# Substitutions in a nanobody designed against UPF0225 protein ACH61_02400

Target, UPF0225 protein ACH61_02400: MHTRAPPRSAGRSRSACHTERMHPADSCPCGSRRHYADCCRPAHLGEEPSPTAERLMRSRFSANVLGSAPYLLASWHPSTRPSRIDLDDDVRWRRLQIVDTVGGGEGDEEGLVEFRASYHSPAGAGLVHERSRFVRETGRWLYLDGEMLGDGS

Starting nanobody binder, numbered sequentially along its chain: QVQLQESGGGLVQAGGSLRLSCAASGGTSSLYLMGWFRQAPGKEREFVAASSRISHYKYYADSVRGRFTISRDNAKNTVYLEMNSLKPEDTAVYYCAAGRRSSFVDFWGGGGDFWGQGTQVTVSS

Structure prediction before any mutation:
């Protein structure tokens, strides 16, 4: 979202940036109980890097809710990131619960964030339980990868 | 442990379509990525497509983008590959693979944790 482009044209029936569909005064989708403008929006707009791994995780959850593939890719470490992603499913993310963190503070270079994210889909309600790794490079926290915590694989 | 079973391979004329299926069993709730690789005679195994569980992220090799579609049915623990506009160069053994982590670069580089036995797809001219 670092573009200087003039207003869009062809195909303008959809927003040019998903963050523009969320009013700043709306509650942040990440569940922090803060306004979007004071929680995830500065990260989504590239105005302020997330100060901790947990804050980055919350911003990525909000980006999934808003359908912002550009933000998901921009916050993903290059060594593990796909070159592009398609967000073309019927998954409706509902709630994020941060279960635990290990490291990932403002002075750290690595962090783990364990979370549960509930969703609805055509197949019904579901839950994702993931432990995610984060690394800090050049002053920015980046998502490295995640591991599903399931039925004991 | 996790087991993957492919089905749906066969012989088809160029321009035709096939649908591959891969059913997973044994601890499948931990599978983050599922996808497809292929190996043509005399060539190295190459990545075809992958799908994540969380947000249904999908990713395709450039050679199949626009012709193949990956989908995933988590209730059946099955991943599908719809192959359209098939060409003779698509002839290969197609392998299902799964991984526990969301590292797409590791996955498409052949780093899947679990692999199926493969199913033959032959596209005749």
């Amino acid at each position: 979202m670092h573009t200087r482009a003039p207003p869009r044209s062809a195909g303008r029936s959809r927003s040019a940036c998903h963050t523009e569909r969320m009013h700043p005064a709306d509650s942040c989708p990440c569940g922090s109980r803060r306004h979007y403008a004071d929680c995830c929006r500065p990260a989504h707009l590239g105005e302020e890097p997330s100060p901790t791994a947990e804050r980055l995780m919350r911003s990525r959850f909000s980006a999934n809710v808003l359908g912002s593939a550009p933000y998901l890719l921009a916050s993903w470490h290059p060594s593990t990131r796909p070159s592009r992603i398609d967000l073309d499913d019927d998954v409706r993310w509902r709630r994020l619960q941060i279960v635990d963190t290990v490291g990932g503070g403002e002075g750290d270079e690595e962090g783990l964030v364990e979370f549960r994210a509930s969703y609805h889909s055509p197949a019904g309600a579901g839950l994702v339980h993931e432990r995610s790794r984060f690394v800090r490079e050049t002053g920015r926290w980046l998502y490295l990868d995640g591991e599903m915590l399931g039925d004991g694989s | 442990q996790v087991q993957l079973q492919e089905s749906g391979g066969g012989l088809v004329q160029a321009g035709g379509s096939l649908r591959l299926s891969c059913a997973a069993s044994g601890g499948t709730s931990s599978l983050y990525l599922m996808g497809w690789f292929r190996q043509a005679p005399g060539k190295e195994r190459e990545f075809v497509a992958a799908s994540s569980r969380i947000s249904h992220y999908k990713y395709y090799a450039d050679s199949v983008r626009g012709r193949f579609t990956i989908s995933r049915d988590n209730a059946k623990n099955t991943v599908y590959l719809e192959m359209n506009s098939l060409k003779p160069e698509d002839t290969a053994v197609y392998y299902c693979a799964a991984g526990r982590r969301s590292s797409f670069v590791d996955f498409w580089g052949g780093g899947g944790d679990f692999w199926g036995q493969g199913t033959q797809v032959t596209v005749s001219s």

All structures are models, and every gain, loss or tie in binding is computed rather than measured.

## Tyrosine 57 to phenylalanine

Changing tyrosine 57 to phenylalanine in the binder's CDR2 is computed to be unfavorable. In the parent, the best design so far, Tyr57 hydrogen-bonds to the target's Asn64 and rests against Leu72, Trp76, Ile85 and Leu87. Phenylalanine lacks the hydroxyl, which may anchor the ring, but the mutant cannot be placed reliably enough to confirm this.

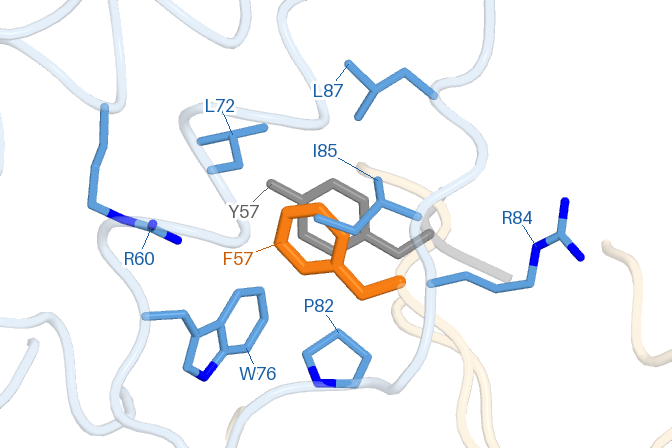
Tyrosine 57 to phenylalanine near the target's Leu72, Trp76, Ile85 and Leu87, with the old side chain gray, the new one orange and target residues blue. Each close-up shows one of several predicted models, with close polar atoms joined by dashes; the discussion ignores those that don't recur across predictions.

## Serine 29 to lysine and histidine 56 to leucine

This mutant ranks lower than the parent. Ser29 in CDR1 only grazes the target's Met148, Gly150 and Asp151, while His56 in CDR2 brushes Asp86, Asp88 and Val91. With no dependable model of the mutant complex, neither substitution can be singled out.

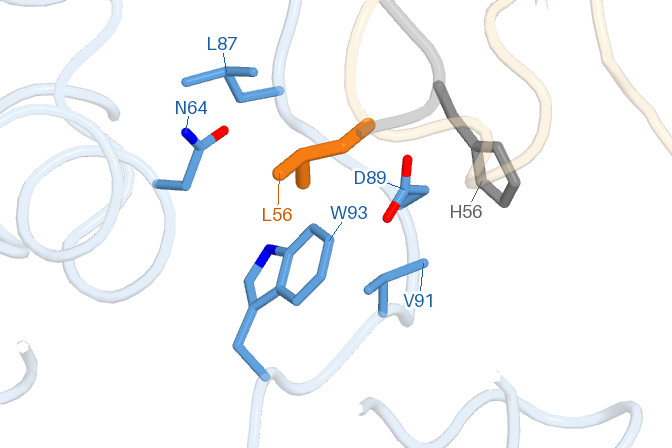
Histidine 56 to leucine near the target's Asn64, Leu87, Val91 and Trp93.

## Serine 30 to threonine and tyrosine 59 to phenylalanine

The score is essentially unchanged, so the parent stays. Position 30 in CDR1 remains marginal. In CDR2, Phe59 gives up tyrosine's hydrogen bond and packing with the target's Ser83 and merely skims Arg84, suggesting that those contacts contribute little here.

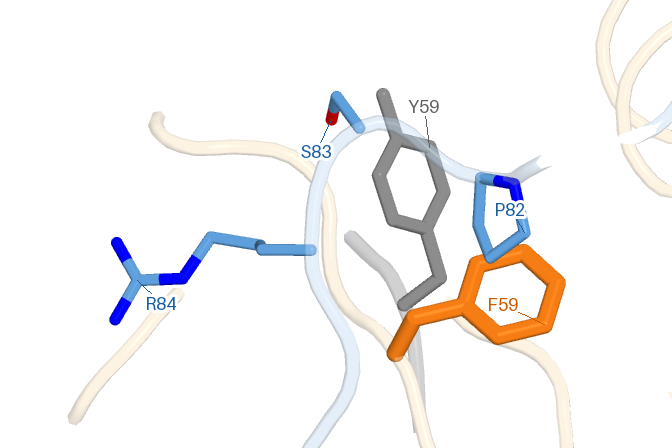
Tyrosine 59 to phenylalanine beside the target's Pro82, Ser83 and Arg84.

## Serine 30 to valine and tyrosine 57 to isoleucine

The pair is predicted to bind worse. Val30 stays peripheral, while Ile57 lies against the target's Pro82 and Ile85, losing the Asn64 hydrogen bond and the packing with Leu72, Trp76 and Leu87. The binder's Phe104 also loses its backbone bond to the target's Thr80. Isoleucine's shorter reach is the likelier cause, though it is not tested alone.

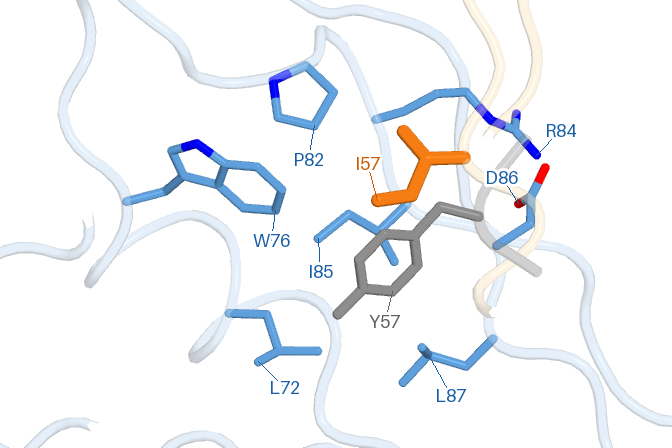
Tyrosine 57 to isoleucine among the target's Leu72, Trp76, Pro82, Ile85 and Leu87.

## Serine 103 to asparagine and valine 105 to arginine

With these CDR3 substitutions, the mutant ranks higher and becomes the parent. Asn103 leans on the target's Thr80 as serine does. Arg105 retains valine's packing with Ser79 and Thr80 and adds hydrogen bonds to the backbone of Pro78 and Thr80. The binder's Arg101 also gains packing with the target's Glu147. A firmer hold on the Thr80 loop is plausible, but the credit belongs to the pair.

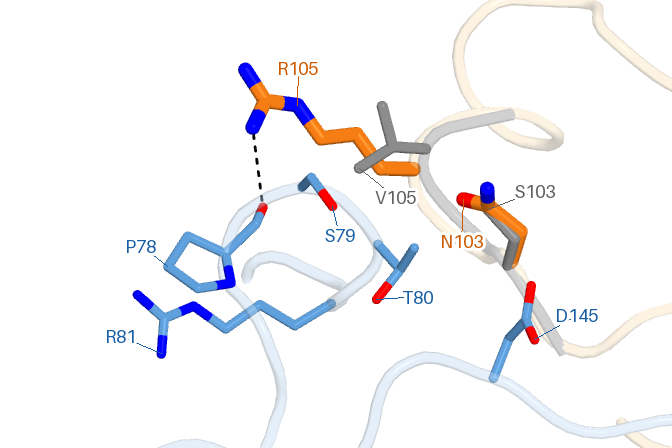
Serine 103 to asparagine and valine 105 to arginine near the target's Pro78, Ser79, Thr80 and Arg81.

## Tyrosine 59 to glutamate

This substitution is computed to be favorable and is carried forward. In the current parent, Tyr59 lies against the target's Pro82 and Arg84. Glu59 keeps the Pro82 contact and hydrogen-bonds to both the side chain and backbone of Ser83, while the binder's Ile54 gains contact with the target's Val91. A carboxylate is a good hydrogen-bond acceptor, and its charge may also suit the nearby Arg84, although no salt bridge appears.

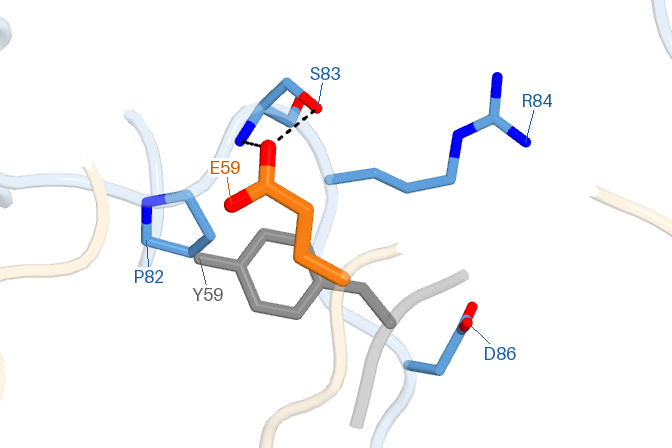
Tyrosine 59 to glutamate near the target's Pro82, Ser83, Arg84 and Asp86.

## Serine 55 to glycine

The glycine mutant is superior by the score and takes over as parent. Both residues make only glancing contact with the target's Asp88, so contacts do not explain the gain. Glycine may let CDR2 adopt a backbone shape that is less comfortable for serine.

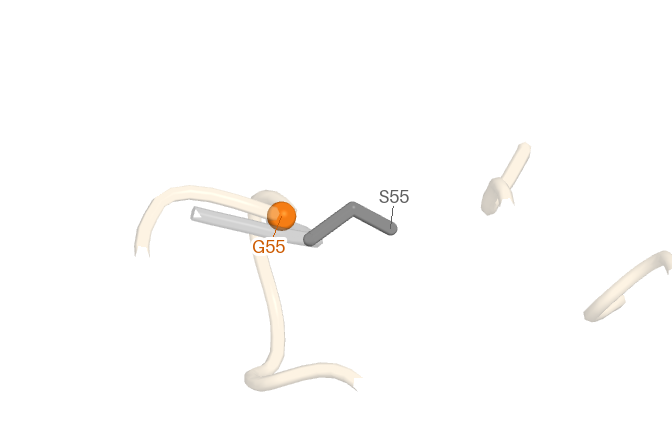
Serine 55 to glycine, with no target residue near enough to be shown.

## Glutamate 59 to tyrosine

Restoring tyrosine is predicted to make binding worse. Tyr59 hydrogen-bonds to the target's Ser83 side chain and rests on Arg84, but loses glutamate's bond to the Ser83 backbone and its Pro82 packing. New contacts from the binder's His56 to the target's Asp88 and Val91, and from Tyr57 to Leu72, apparently do not compensate.

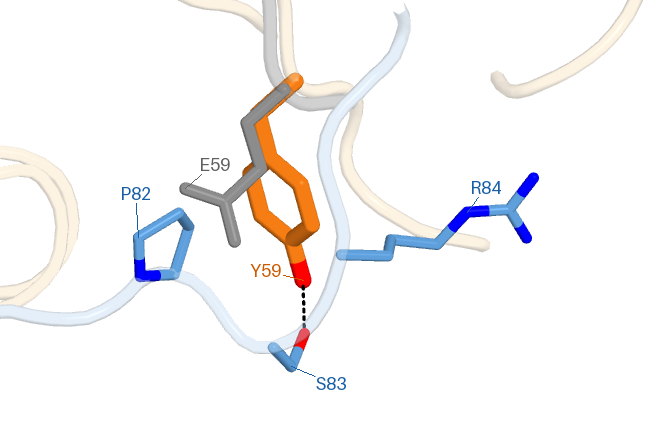
Glutamate 59 to tyrosine beside the target's Pro82, Ser83 and Arg84.

## Leucine 31 to isoleucine and glutamate 59 to tyrosine

This combination is inferior by the score. Position 31 in CDR1 scarcely reaches the target's Met148 with either residue. Tyr59 keeps the Pro82 packing this time, yet again lacks the bond to the Ser83 backbone. That bond or the negative charge thus seems the likely advantage of Glu59, which stays.

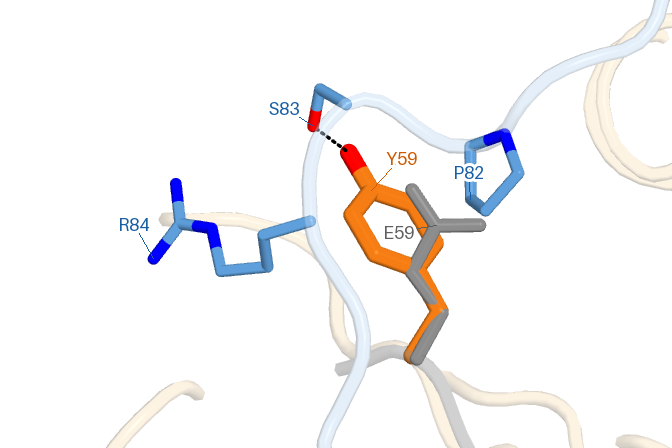
Glutamate 59 to tyrosine, shown with the target's Pro82, Ser83 and Arg84.

## Tyrosine 32 to asparagine

The mutant ranks below the parent. Tyr32 in CDR1 hydrogen-bonds to the target's Glu130 and lies across Gly146, Glu147 and Met148. The smaller Asn32 bonds to the Gly146 backbone but packs only against Met148. The loss probably reflects the broad strand surface that the ring covers in this parent.

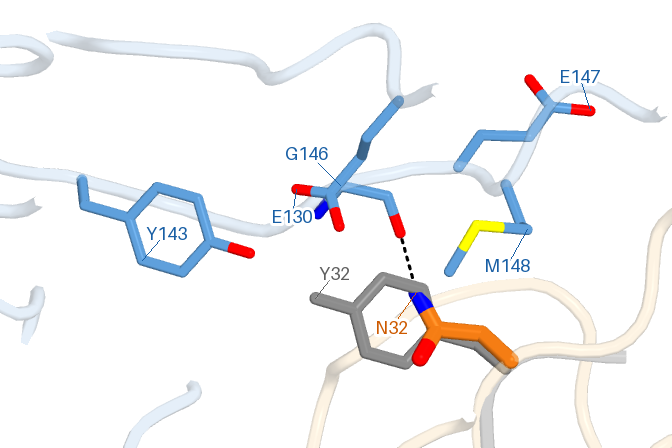
Tyrosine 32 to asparagine near the target's Glu130, Gly146, Glu147 and Met148.

## Arginine 101 to asparagine

This CDR3 substitution is computed to be about neutral and is not kept. Arg101 forms salt bridges with the target's Asp145 and Glu147 but sits near the positive Arg133. Asn101 gives up both attraction and repulsion, stays against Asp145 and bonds to the Gly146 backbone. These effects may roughly cancel. The binder's Arg53 also loses contact with the target's Met148.

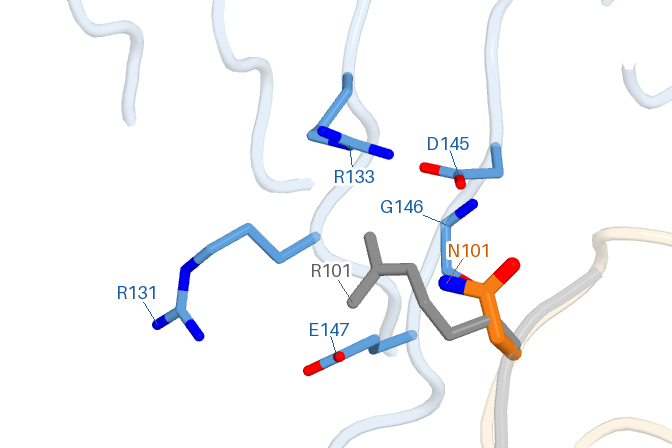
Arginine 101 to asparagine near the target's Arg133, Asp145, Gly146 and Glu147.

## Tyrosine 32 to asparagine and isoleucine 54 to glycine

Predicted binding is far worse for this mutant. Asn32 again covers less surface, although here it hydrogen-bonds to the target's Glu130. In CDR2, Ile54 nestles against the target's Trp93, Tyr119 and Val128, whereas Gly54 hardly reaches the patch. A new bond from the binder's Asn74 to Tyr119 does not rescue the design. Because the drop exceeds that of Asn32 alone, removing side chain 54 probably adds to the damage.

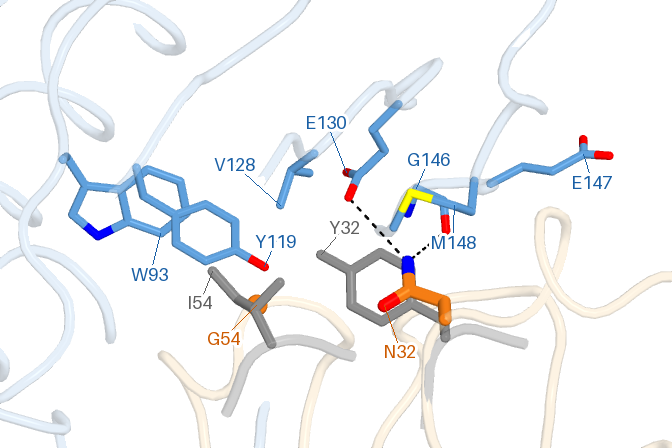
Tyrosine 32 to asparagine and isoleucine 54 to glycine near the target's Trp93, Tyr119, Val128, Glu130 and Met148.

## Leucine 31 to isoleucine and arginine 53 to phenylalanine

The mutant ranks level with the parent, which is retained. Ile31 remains at the fringe, and Phe53 in CDR2 rests on the target's Met148 just as arginine does. Either an aromatic ring or arginine's long carbon chain seems adequate for this nonpolar contact.

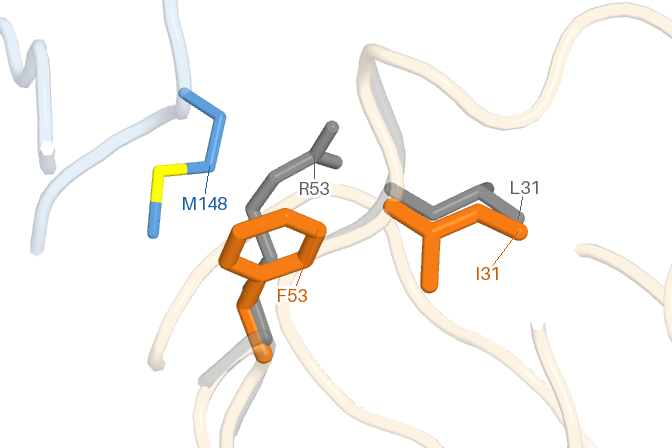
Leucine 31 to isoleucine and arginine 53 to phenylalanine beside the target's Met148.

## Isoleucine 54 to serine and tryptophan 108 to glutamate

Together these are predicted to bind better, and both are carried forward. Ser54 stays against the target's Trp93 and Tyr119 but no longer packs with Val128. In CDR3, Trp108 has no consistent target contact, whereas Glu108 hydrogen-bonds to Ser83.

The interface also shifts. The binder's His56 gains packing with the target's Asn64 and Leu87 and a backbone bond to Asp88, while Tyr32 loses the target's Glu130, Gly146 and Glu147. Serine may let CDR2 settle closer, but its effect cannot be separated from glutamate's.

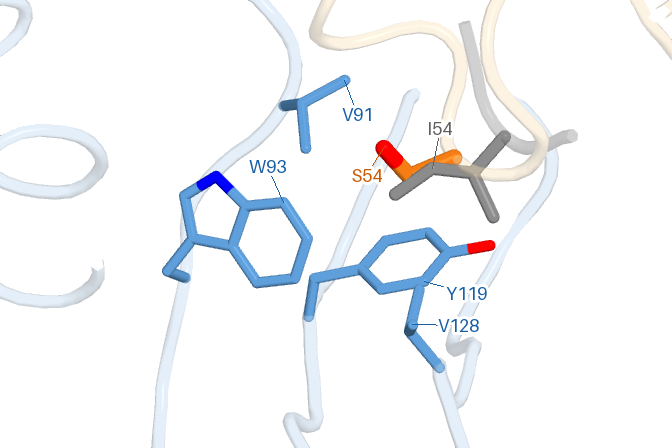
Isoleucine 54 to serine near the target's Val91, Trp93, Tyr119 and Val128.

## Tyrosine 32 to asparagine and arginine 100 to lysine

No clear difference is computed, and the parent stands. Tyr32 now packs only with the target's Met148, a contact that Asn32 preserves while bonding to the Gly146 backbone. Lys100 in CDR3 keeps arginine's charge and its faint contact with Gly146, Glu147 and Met148.

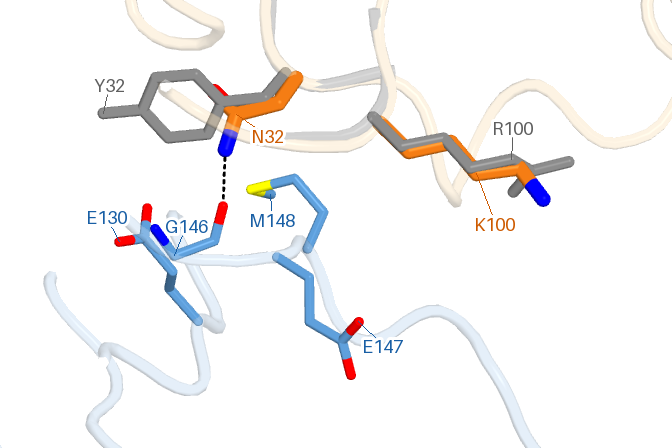
Tyrosine 32 to asparagine and arginine 100 to lysine near the target's Glu130, Gly146, Glu147 and Met148.

## Tyrosine 32 to asparagine

On its own, this substitution also ties with the parent by the score and is not adopted. Both residues rest on the target's Met148, and the binder's His56 gains packing with the target's Asp88. The earlier penalty has probably vanished because Tyr32 has already lost its wider contacts. A substitution's cost depends on the design that receives it.

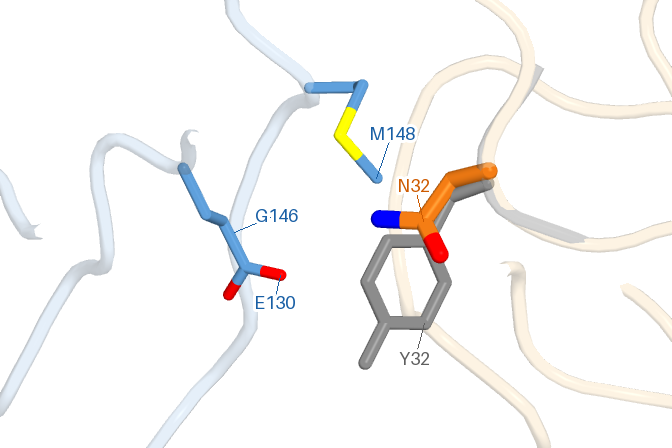
Tyrosine 32 to asparagine beside the target's Glu130, Gly146 and Met148.

## The best design

The best design carries Ser54, Gly55, Glu59, Asn103, Arg105 and Glu108. It ranks far higher than the starting nanobody, and its interface is modelled with confidence.

Final sequence: QVQLQESGGGLVQAGGSLRLSCAASGGTSSLYLMGWFRQAPGKEREFVAASSRSGHYKEYADSVRGRFTISRDNAKNTVYLEMNSLKPEDTAVYYCAAGRRSNFRDFEGGGGDFWGQGTQVTVSS

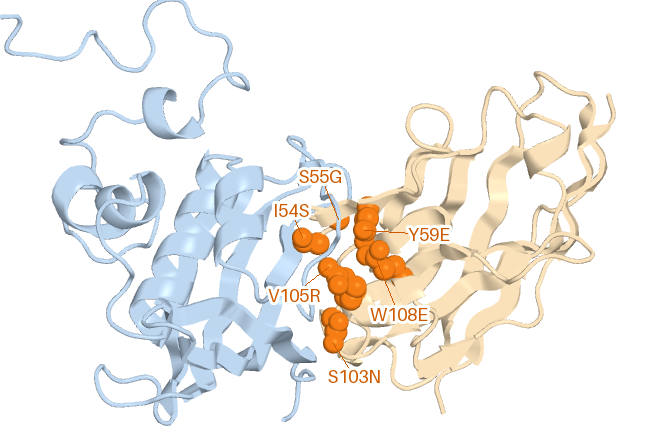
The final complex, with the target pale blue, the binder pale orange and side chains that differ from the start as orange spheres.

## What this target wants from a binder

In CDR2, the predictions favor tyrosine at 57, whose ring meets the target's Leu72, Trp76, Ile85 and Leu87 while its hydroxyl reaches Asn64. They also favor glutamate at 59 beside the target's Ser83, and flexible glycine at 55. The binder's His56 and Lys58 pair with the target's backbone at Asp88 and Asp86, and Lys58 adds a salt bridge to Asp88. Small, polar Ser54 is favored together with Glu108.

In CDR3, the predictions favor Asn103 with Arg105 along the target's Thr80 loop. The binder's Phe104 rests on the target's Trp76 and Pro82, and Ser102 bonds to Tyr143 and Gly146, though neither binder position is varied. Position 101 accepts arginine or asparagine. Positions 32 and 53 appear to need only side chains that reach the target's Met148, provided Tyr32 makes no wider contacts.

The predictions disfavor replacing Tyr57, restoring Tyr59, combining Lys29 with Leu56, and shrinking Tyr32 while it spans the target's strands, especially with glycine at 54.